Nanobody mutations against an HTH hxlR-type domain-containing protein

The target, an HTH hxlR-type domain-containing protein from the Terrabacteria group: MADRHTRVTVNGTSSQEGDCEPDSNVCGLRDVLDRIGDTWSVLVIIQLRLHGRRRFGQLLRSVEGISQRMLTVTLRRLQRDGLISRTVLDTSPPQVEYALTGTGESLTVVLRQLVDWATDNRESIAAARRRWDRGADTPTHSL

The starting binder, a 113-residue nanobody (VHH): QVQLQESGGGLVQAGGSLRLSCAASGNYSRIGMGGWYRQAPGKEREFVAAILFPGRNTYADSVKGRFTISRDNAKNTVYLQMNSLKPEDTAVYYCASFDPSYWGQGTQVTVSS

Folding the sequences together gives this model.
């Protein structure tokens, strides 16, 4: 029971791909891509950008479809990455608020540009999908 | 640089409706994540509604079920339909891009009891 498989690393010999720093278990580019590819993380970041400081219950209501368990996991991930801060207020009873850090705020600029791109290209992507689904632009494989 | 122009404000009785419009123009004529904020006298500006992604909108708790945000991409215009208005909704309403450094001039909404 005490024997754990703690020797497996995700950063072992992968320095050639993605070029992570040798003394870090964290690849900066890959970590950012993992966050912007995680729907719950993006939605939480956006809610904090729009509303400002929020309590757990407020976030749970704002992010439609998220479970309490998933919100807990998402907040812990974002806090671990330094994208949000967690503050215990001196109230009775004590209340916890979440807010973007400066790093989290700077990521929202990138997210805005990505959303703008997606919005600008929505019809082009939809049209391409319709052509593909009807086979109009799919060449025969005999080529 | 987005130039934003709000319209549609006015005086309305409690229980009434108004539709606000936000038109974007200038060298950047698209509204991506667009939204509405409001500021009542003596209060901080607060979030009202925003379009996050195509087909996904978000609302302040105080306006859910009463307000509806929408977008007409052909006109590059974002709308805020406000129903079941209350005196507490009295404020200057601002259209904003996701970046808060781009704000319109605001339009006054006054709800009489």
């Amino acid at each position: 029971m005490a024997d754990r498989h703690t020797r497996v690393t995700v950063n072992g010999t992968s320095s050639q791909e993605g070029d992570c720093e040798p003394d870090s278990n964290v690849c900066g580019l890959r970590d950012v891509l993992d966050r912007i590819g995680d729907t719950w993380s993006v939605l939480v970041i956006i809610q904090l950008r729009l509303h400002g400081r929020r309590r757990f219950g407020q976030l749970l209501r704002s992010v439609e479809g998220i479970s309490q368990r998933m919100l807990t996991v998402t907040l812990r991930r974002l806090q671990r990455d330094g994208l949000i801060s967690r503050t215990v207020l001196d109230t009775s009873p004590p209340q916890v608020e979440y807010a973007l850090t400066g790093t989290g705020e700077s990521l929202t600029v990138v997210l805005r540009q990505l959303v703008d791109w997606a919005t600008d290209n929505r019809e082009s992507i939809a049209a391409a999908r319709r052509r593909w689904d009807r086979g109009a632009d799919t060449p025969t494989h005999s080529l | 640089q987005v130039q934003l122009q709000e319209s549609g404000g006015g005086l309305v009785q409690a229980g009434g409706s108004l539709r606000l419009s936000c038109a974007a123009s200038g060298n950047y004529s698209r509204i991506g994540m667009g939204g509405w904020y409001r500021q009542a006298p003596g209060k901080e500006r607060e979030f009202v509604a925003a379009i996050l992604f195509p087909g996904r909108n978000t609302y302040a708790d105080s306006v859910k079920g009463r307000f509806t945000i929408s977008r007409d991409n052909a006109k590059n215009t974002v709308y805020l339909q406000m129903n079941s208005l209350k005196p507490e909704d009295t404020a200057v309403y601002y259209c904003a891009s996701f970046d808060p450094s781009y704000w319109g001039q605001g339009t006054q909404v006054t709800v009489s009891s």

The site is mostly helical. The target's hydrophobic Leu43, Ile46, Leu50 and Val115 lie among its charged Arg49, Arg112, Asp116 and Asp120, and the nanobody meets this surface with its three CDR loops and part of its framework. Numbering is sequential along each chain and follows no antibody scheme. All structures and binding outcomes here are computer predictions, not measurements. Each round mutates the baseline, the best design so far, and only an improvement replaces it.

Round 1. Problem: The binder's Leu52, in CDR2, rests against target Ile46. How does p.Leu52Pro change affinity? Solution: It lowers predicted affinity. The variant cannot be placed on the target with confidence, so its contacts are unknown. Proline restricts the backbone and lacks an amide hydrogen, which may distort the loop.

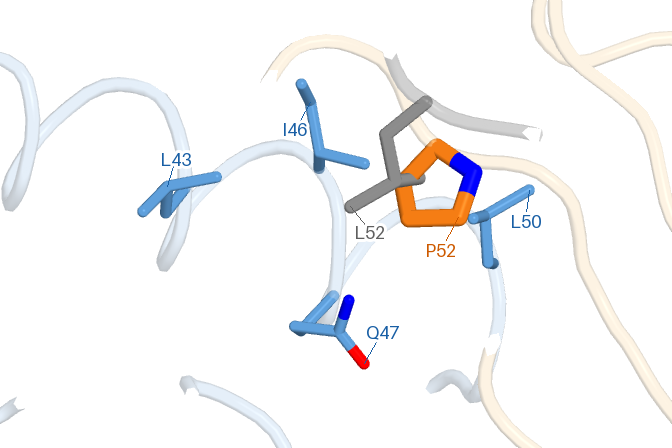
The p.Leu52Pro site, with the old side chain gray, the new one orange, and target Leu43, Ile46, Gln47 and Leu50 blue. Only one of the repeated predictions is pictured each time, with dashes for its possible hydrogen bonds; some don't hold up in repeat predictions, and the text doesn't count them.

Round 2. Problem: Tyr59 in CDR2 grazes target His51. Does p.Tyr59Arg weaken the interaction? Solution: No, the modelled interaction is essentially unaffected, and the baseline stands. Arginine finds no lasting partner, suggesting that neither side chain contributes much here.

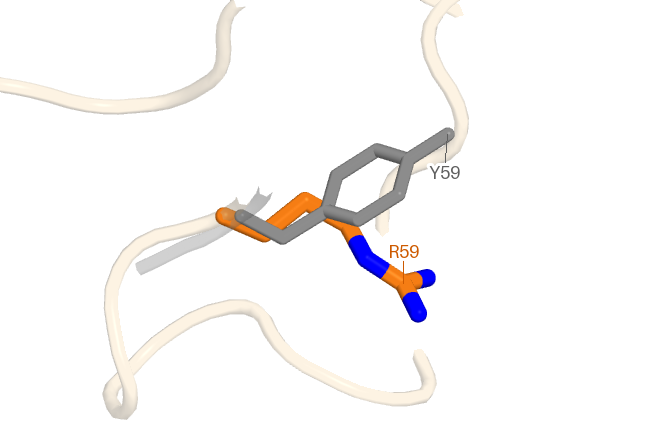
The p.Tyr59Arg site, with no target residue near enough to draw.

Round 3. Problem: In CDR1, Tyr28 brushes target Asp116, and Arg30 forms a salt bridge with target Asp120. Sort p.Tyr28Trp/p.Arg30Trp into one of three bins: stronger binder, weaker binder or no change. Solution: No change is predicted, so neither mutation is kept. Both tryptophans only skim target Asp116. The lost salt bridge may be worth little, though the paired mutations could mask each other's effects.

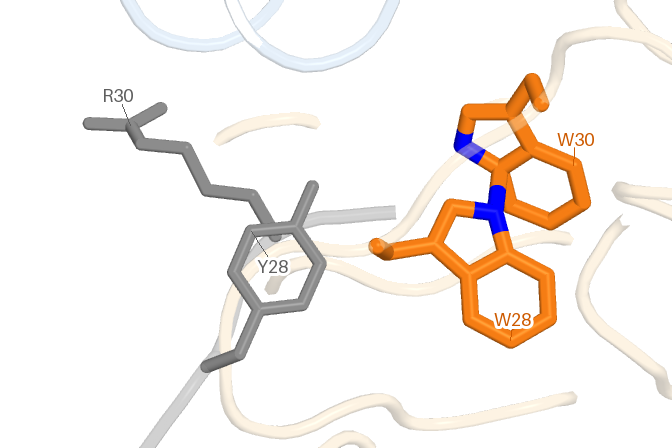
The p.Tyr28Trp/p.Arg30Trp sites, with the old binder overlaid on the new pose and no target residue in drawing range.

Round 4. Problem: Met33 in CDR1 contacts target Ile46 and Val115, while Arg56 in CDR2 lies against target Leu43. Would p.Met33Pro/p.Arg56Phe be a gain or a loss for binding? Solution: Neither, as computed, and the baseline stays. The new Phe56 keeps the contact with target Leu43, but Pro33 makes no steady one. The methionine's packing seems dispensable, unless phenylalanine compensates for it.

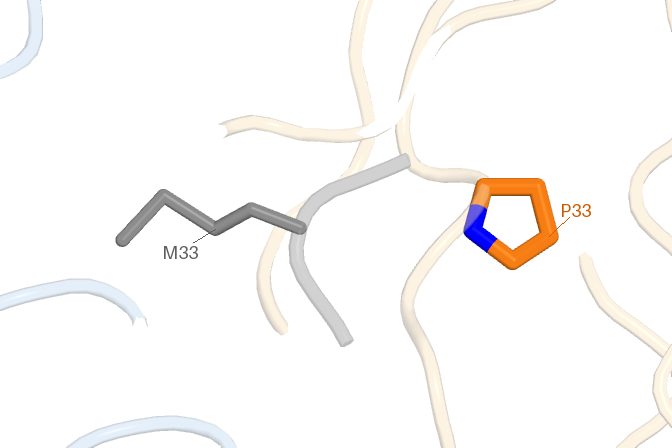
The p.Met33Pro site, with the old binder overlaid on the new pose and no target residue close enough to show.

Round 5. Problem: Asp99 in CDR3 makes glancing contact with target Arg49 and Arg112. Before p.Asp99Asn goes on an order sheet, does it hurt binding? Solution: No, it is predicted to be essentially neutral, and it is not carried forward. Asparagine settles against target Arg112, binder Arg30 gains packing and a salt bridge with target Asp116, and binder Ser101 hydrogen-bonds to target Arg49. These additions bring no clear benefit, but a negative charge at position 99 appears optional at this stage.

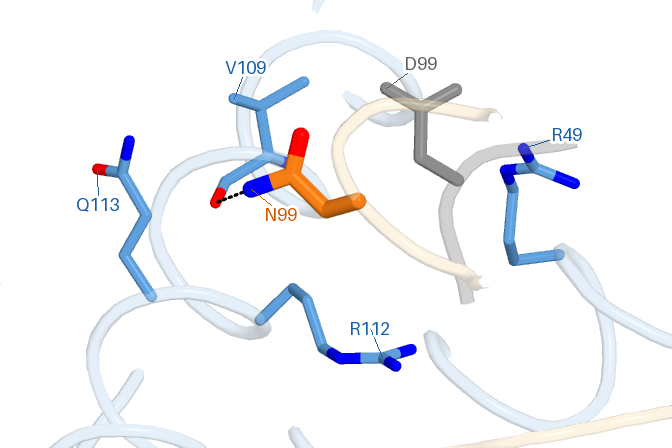
The p.Asp99Asn site with target Arg49, Val109, Arg112 and Gln113.

Round 6. Problem: Binder Leu52 contacts target Ile46, and Phe98 in CDR3 nestles among target Ile46, Arg49, Leu50, Thr108 and Arg112. Would one expect p.Leu52Gly/p.Phe98Met to bind less well than the baseline? Solution: Yes, far weaker binding is expected, and the pair is dropped. No reliable pose emerges. Losing both the leucine side chain and the aromatic ring plausibly removes important hydrophobic packing, but the blame cannot be divided.

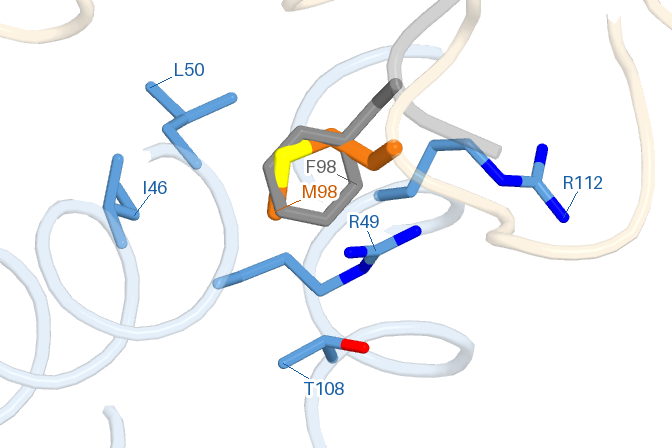
The p.Phe98Met site with target Ile46, Arg49, Leu50, Thr108 and Arg112.

Round 7. Problem: Gly32 in CDR1 just reaches target Asp116. How does p.Gly32Ala change affinity? Solution: It probably leaves affinity unchanged, according to the prediction, so glycine stays. Alanine holds no stable contact, and its methyl group presumably has little to bury itself against.

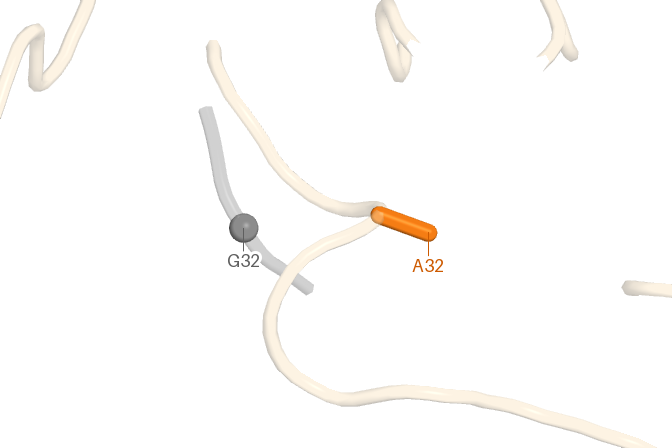
The p.Gly32Ala site, with the old binder superposed on the new pose and no target residue near enough to draw.

Round 8. Problem: Binder Met33 sits against target Ile46 and Val115. Does p.Met33Phe weaken the interaction? Solution: No, the computed interaction is about the same, and methionine stays. The ring leans on target Arg112 instead, perhaps trading one modest packing arrangement for another.

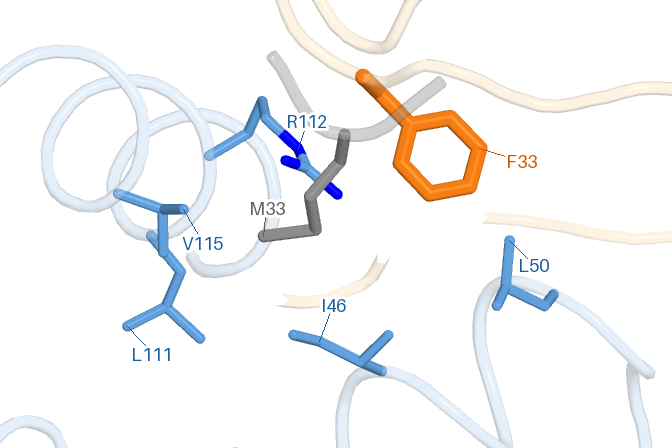
The p.Met33Phe site with target Ile46, Leu50, Leu111, Arg112 and Val115.

Round 9. Problem: Ser101 in CDR3 has no steady partner on the target. Does p.Ser101Gln belong under stronger binder, weaker binder or no change? Solution: It is a stronger binder by prediction and becomes the baseline. Glutamine hydrogen-bonds to target Arg49, probably helped by its longer reach. Binder Tyr28 also gains a hydrogen bond to target Arg112, and binder Arg30 gains packing and a salt bridge with target Asp116. Similar contacts bring no benefit in round 5, so they are at most a partial explanation.

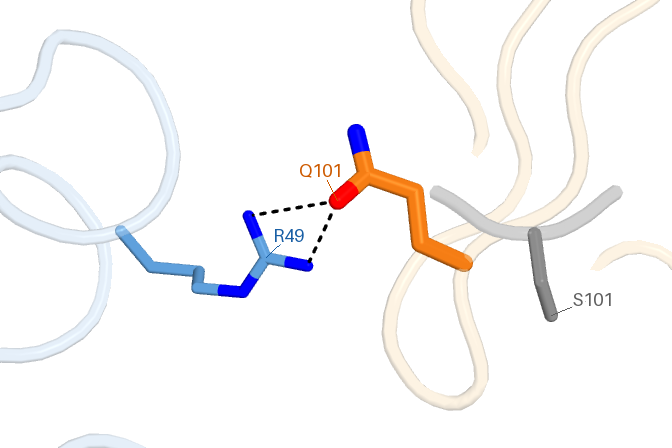
The p.Ser101Gln site with target Arg49.

Round 10. Problem: Gly55 in CDR2 makes no lasting contact. Binder Phe98 now touches target Arg49, Leu50, Thr108 and Arg112, with a backbone hydrogen bond to the last. Would p.Gly55Arg/p.Phe98Tyr be a gain or a loss? Solution: A predicted loss, and both are discarded. Arg55 finds no partner, while Tyr98 keeps the backbone bond but packs only against target Leu50. The added hydroxyl may fit poorly in this partly hydrophobic spot, although the arginine could also be responsible.

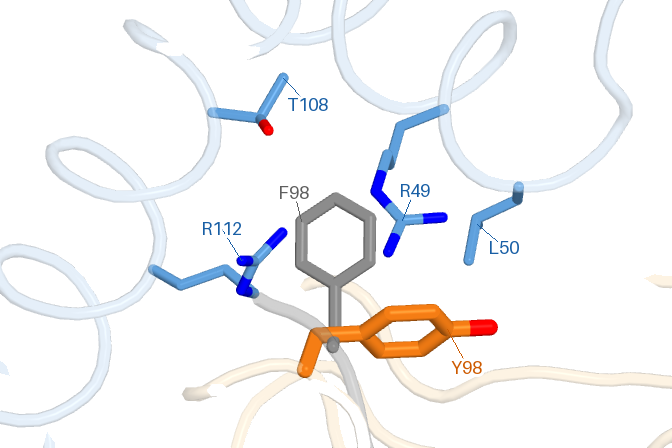
The p.Phe98Tyr site with target Arg49, Leu50, Thr108 and Arg112.

Round 11. Problem: Binder Asp99 now lies against target Arg49, Thr108 and Val109, with a salt bridge to Arg49, a hydrogen bond to Thr108 and a backbone hydrogen bond to target Arg112. Before p.Asp99Arg is ordered, does it hurt binding? Solution: Yes, modelled binding suffers, so aspartate stays. Arg99 puts a positive charge beside target Arg49. Binder Arg30 loses its hold on target Asp116, and binder Phe98 loses its backbone bond to target Arg112. Since neutral asparagine is tolerated on the earlier baseline, repulsion is a likelier cause than the missing acid alone.

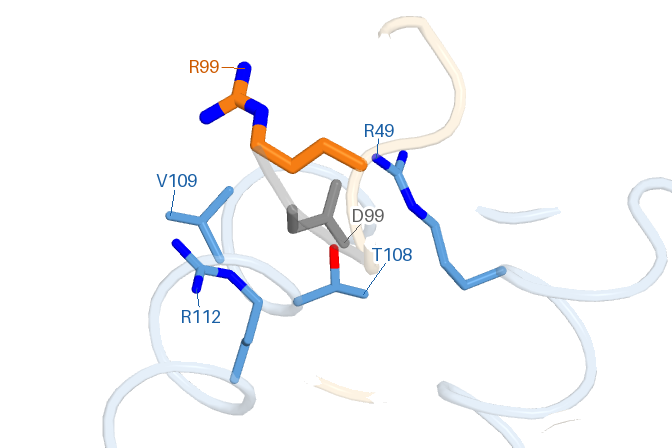
The p.Asp99Arg site with target Arg49, Thr108, Val109 and Arg112.

Round 12. Problem: Binder Tyr28 hydrogen-bonds to target Arg112, which Pro100 in CDR3 only brushes. Would one anticipate poorer binding from p.Tyr28Trp/p.Pro100Arg? Solution: No, better binding is predicted, and both join the baseline. Trp28 has no steady contact, while Arg100 lies along target Arg49 and hydrogen-bonds to its backbone despite their like charges. The pose shifts: binder Thr58 hydrogen-bonds to target His51, binder Phe98 reaches target Ile46, and framework Asp61 moves its salt bridge from target Arg61 to Arg54. Binder Met33 leaves target Arg112, and binder Tyr37 loses its bond to the backbone of target Leu50. The gain may come from this whole rearrangement, and neither mutation can be credited alone.

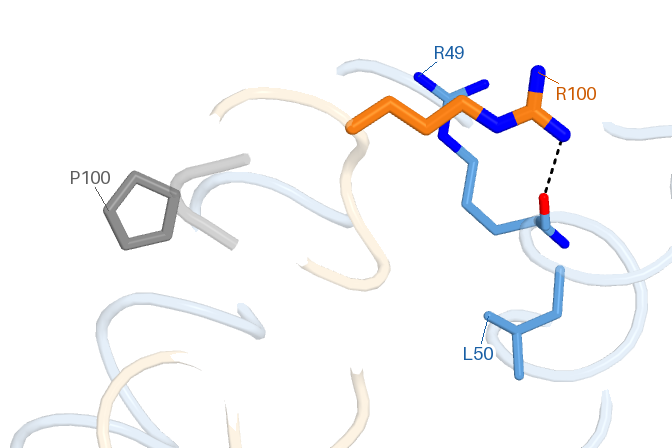
The p.Pro100Arg site with target Arg49 and Leu50, the old binder overlaid on the new pose.

Round 13. Problem: Tyr102 in CDR3 rests on target Arg112. How does p.Tyr102Ser change affinity? Solution: It sharply lowers predicted affinity, so tyrosine stays. Serine makes no stable contact, and binder Phe98 loses touch with target Ile46. Aromatic rings pair well with arginine, and this one may also brace CDR3.

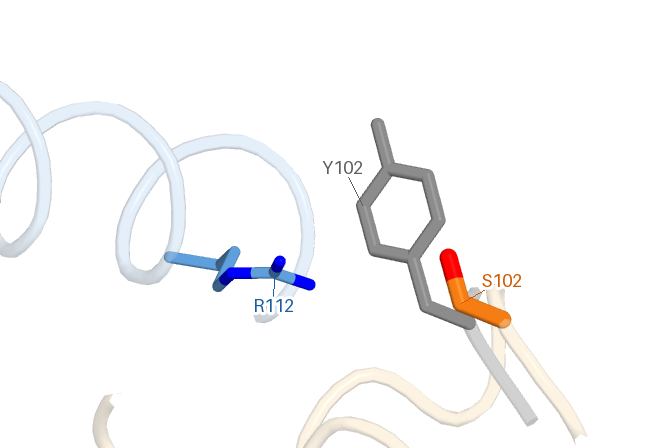
The p.Tyr102Ser site with target Arg112.

Round 14. Problem: Binder Trp28 has no lasting partner, and binder Gln101 now lies against target Val109. Does p.Trp28Lys/p.Gln101Ser weaken the interaction? Solution: No, the modelled interaction tightens, and this becomes the baseline. Lys28 grazes target Asp120, the restored Ser101 skims target Val109 and Arg112, and binder Arg100 loses its bond to the backbone of target Arg49. Attraction between lysine and aspartate might help, but the contacts do not explain the gain or show which mutation supplies it.

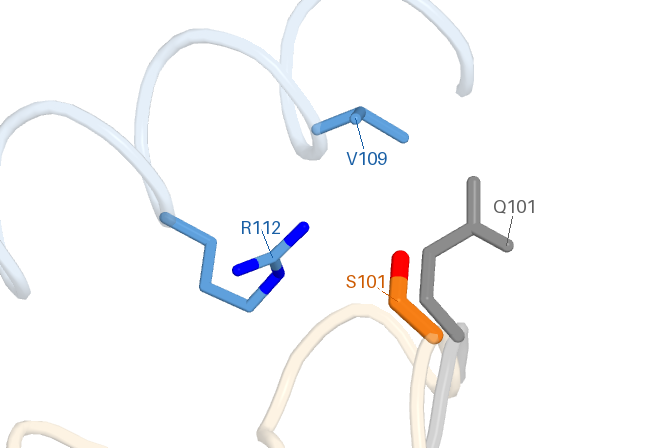
The p.Gln101Ser site with target Val109 and Arg112.

Round 15. Problem: Binder Ser101 lightly touches target Val109 and Arg112. Sort p.Ser101Trp as a stronger binder, a weaker binder or no change. Solution: A far weaker binder is predicted, so serine stays. Tryptophan presses against target Arg49 and the pose shifts. Binder Arg30, Tyr37 and Phe98 gain hydrogen bonds involving backbone atoms, to target Arg112, Leu50 and Arg49 respectively. However, binder Thr58 and Asp61 lose their links to target His51 and Arg54, and binder Arg30 leaves target Thr119. The bulky ring probably forces a less favorable orientation.

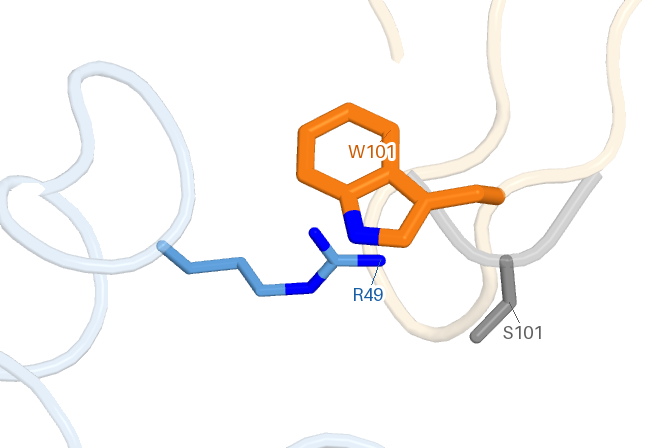
The p.Ser101Trp site with target Arg49, the old binder superposed on the new pose.

Round 16. Problem: Binder Met33 contacts target Ile46 and Val115. Would p.Met33Ile be a gain or a loss? Solution: Neither is predicted, and the baseline stands. Isoleucine touches the same residues, consistent with a position that tolerates varied nonpolar side chains.

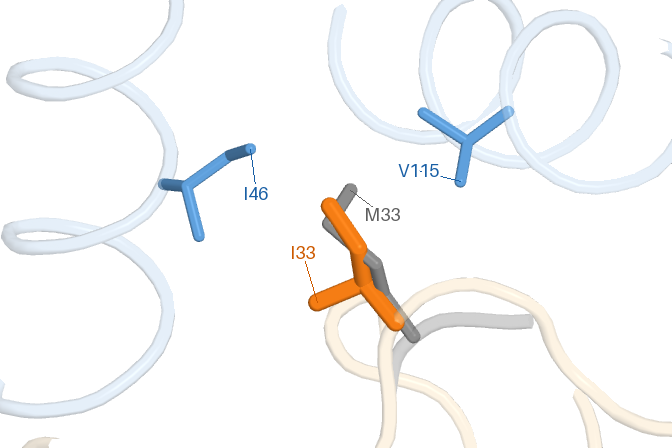
The p.Met33Ile site with target Ile46 and Val115.

Round 17. Problem: Gly55 in CDR2 has no stable target contact. Before p.Gly55Tyr goes on the order sheet, does it hurt binding? Solution: No, it is predicted to help, and it is kept. Tyrosine settles against target Thr39 and Leu43. Binder Arg56 moves from target Leu43 to Glu64 and hydrogen-bonds to the backbone of target Arg61. Binder Phe98 gains contact with target Leu50, while binder Met33 and Leu52 let go of target Ile46. The ring likely covers nonpolar surface that glycine cannot reach.

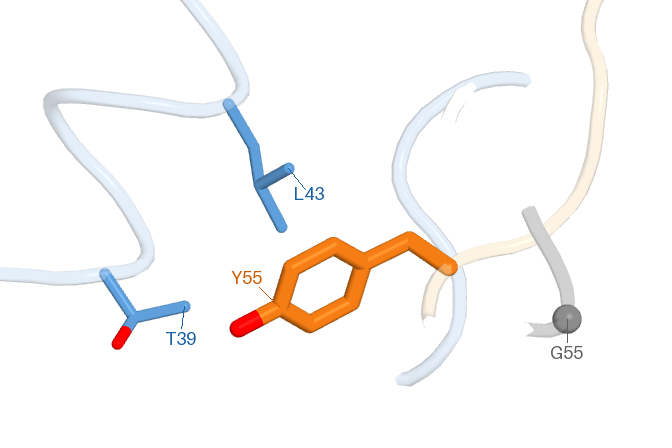
The p.Gly55Tyr site with target Thr39 and Leu43.

The best design overall carries p.Tyr28Lys/p.Gly55Tyr/p.Pro100Arg relative to the start. It is predicted to bind far better, with a confidently modelled interface.

Its sequence: QVQLQESGGGLVQAGGSLRLSCAASGNKSRIGMGGWYRQAPGKEREFVAAILFPYRNTYADSVKGRFTISRDNAKNTVYLQMNSLKPEDTAVYYCASFDRSYWGQGTQVTVSS

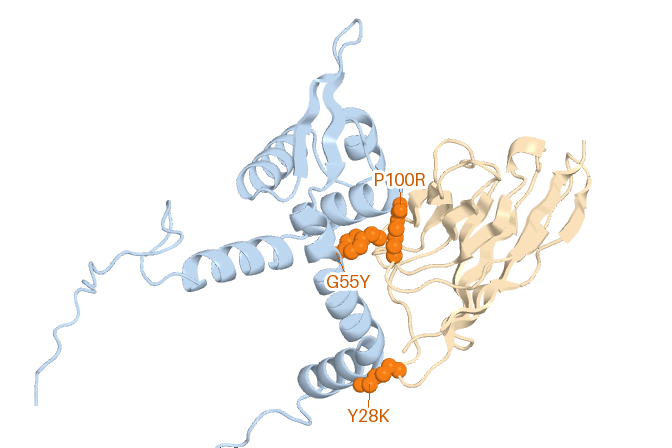
The whole final complex, with the target pale blue, the binder pale orange and the side chains that differ from the start as orange spheres.

The predictions favor a binder with aromatic side chains on the target's helices: Phe98 against target Ile46, Leu50, Thr108, Leu111 and Arg112, Tyr102 against target Arg112, and Tyr55 against target Thr39 and Leu43. Around these, binder Asp99 forms a salt bridge with target Arg112, binder Thr58 hydrogen-bonds to target Gln47 and His51, and binder Asp61 pairs with target Arg54, although positions 58 and 61 are never mutated. The binder's Lys28 and Arg100 are favored only as parts of paired mutations. Its position 33 accepts several nonpolar residues, and position 101 suits serine or glutamine, depending on the background.

In the binder, the predictions disfavor proline at 52, arginine at 99, tryptophan at 101 and serine in place of the ring at 102. Replacing Phe98 also looks risky, though both variants that do so carry a second mutation.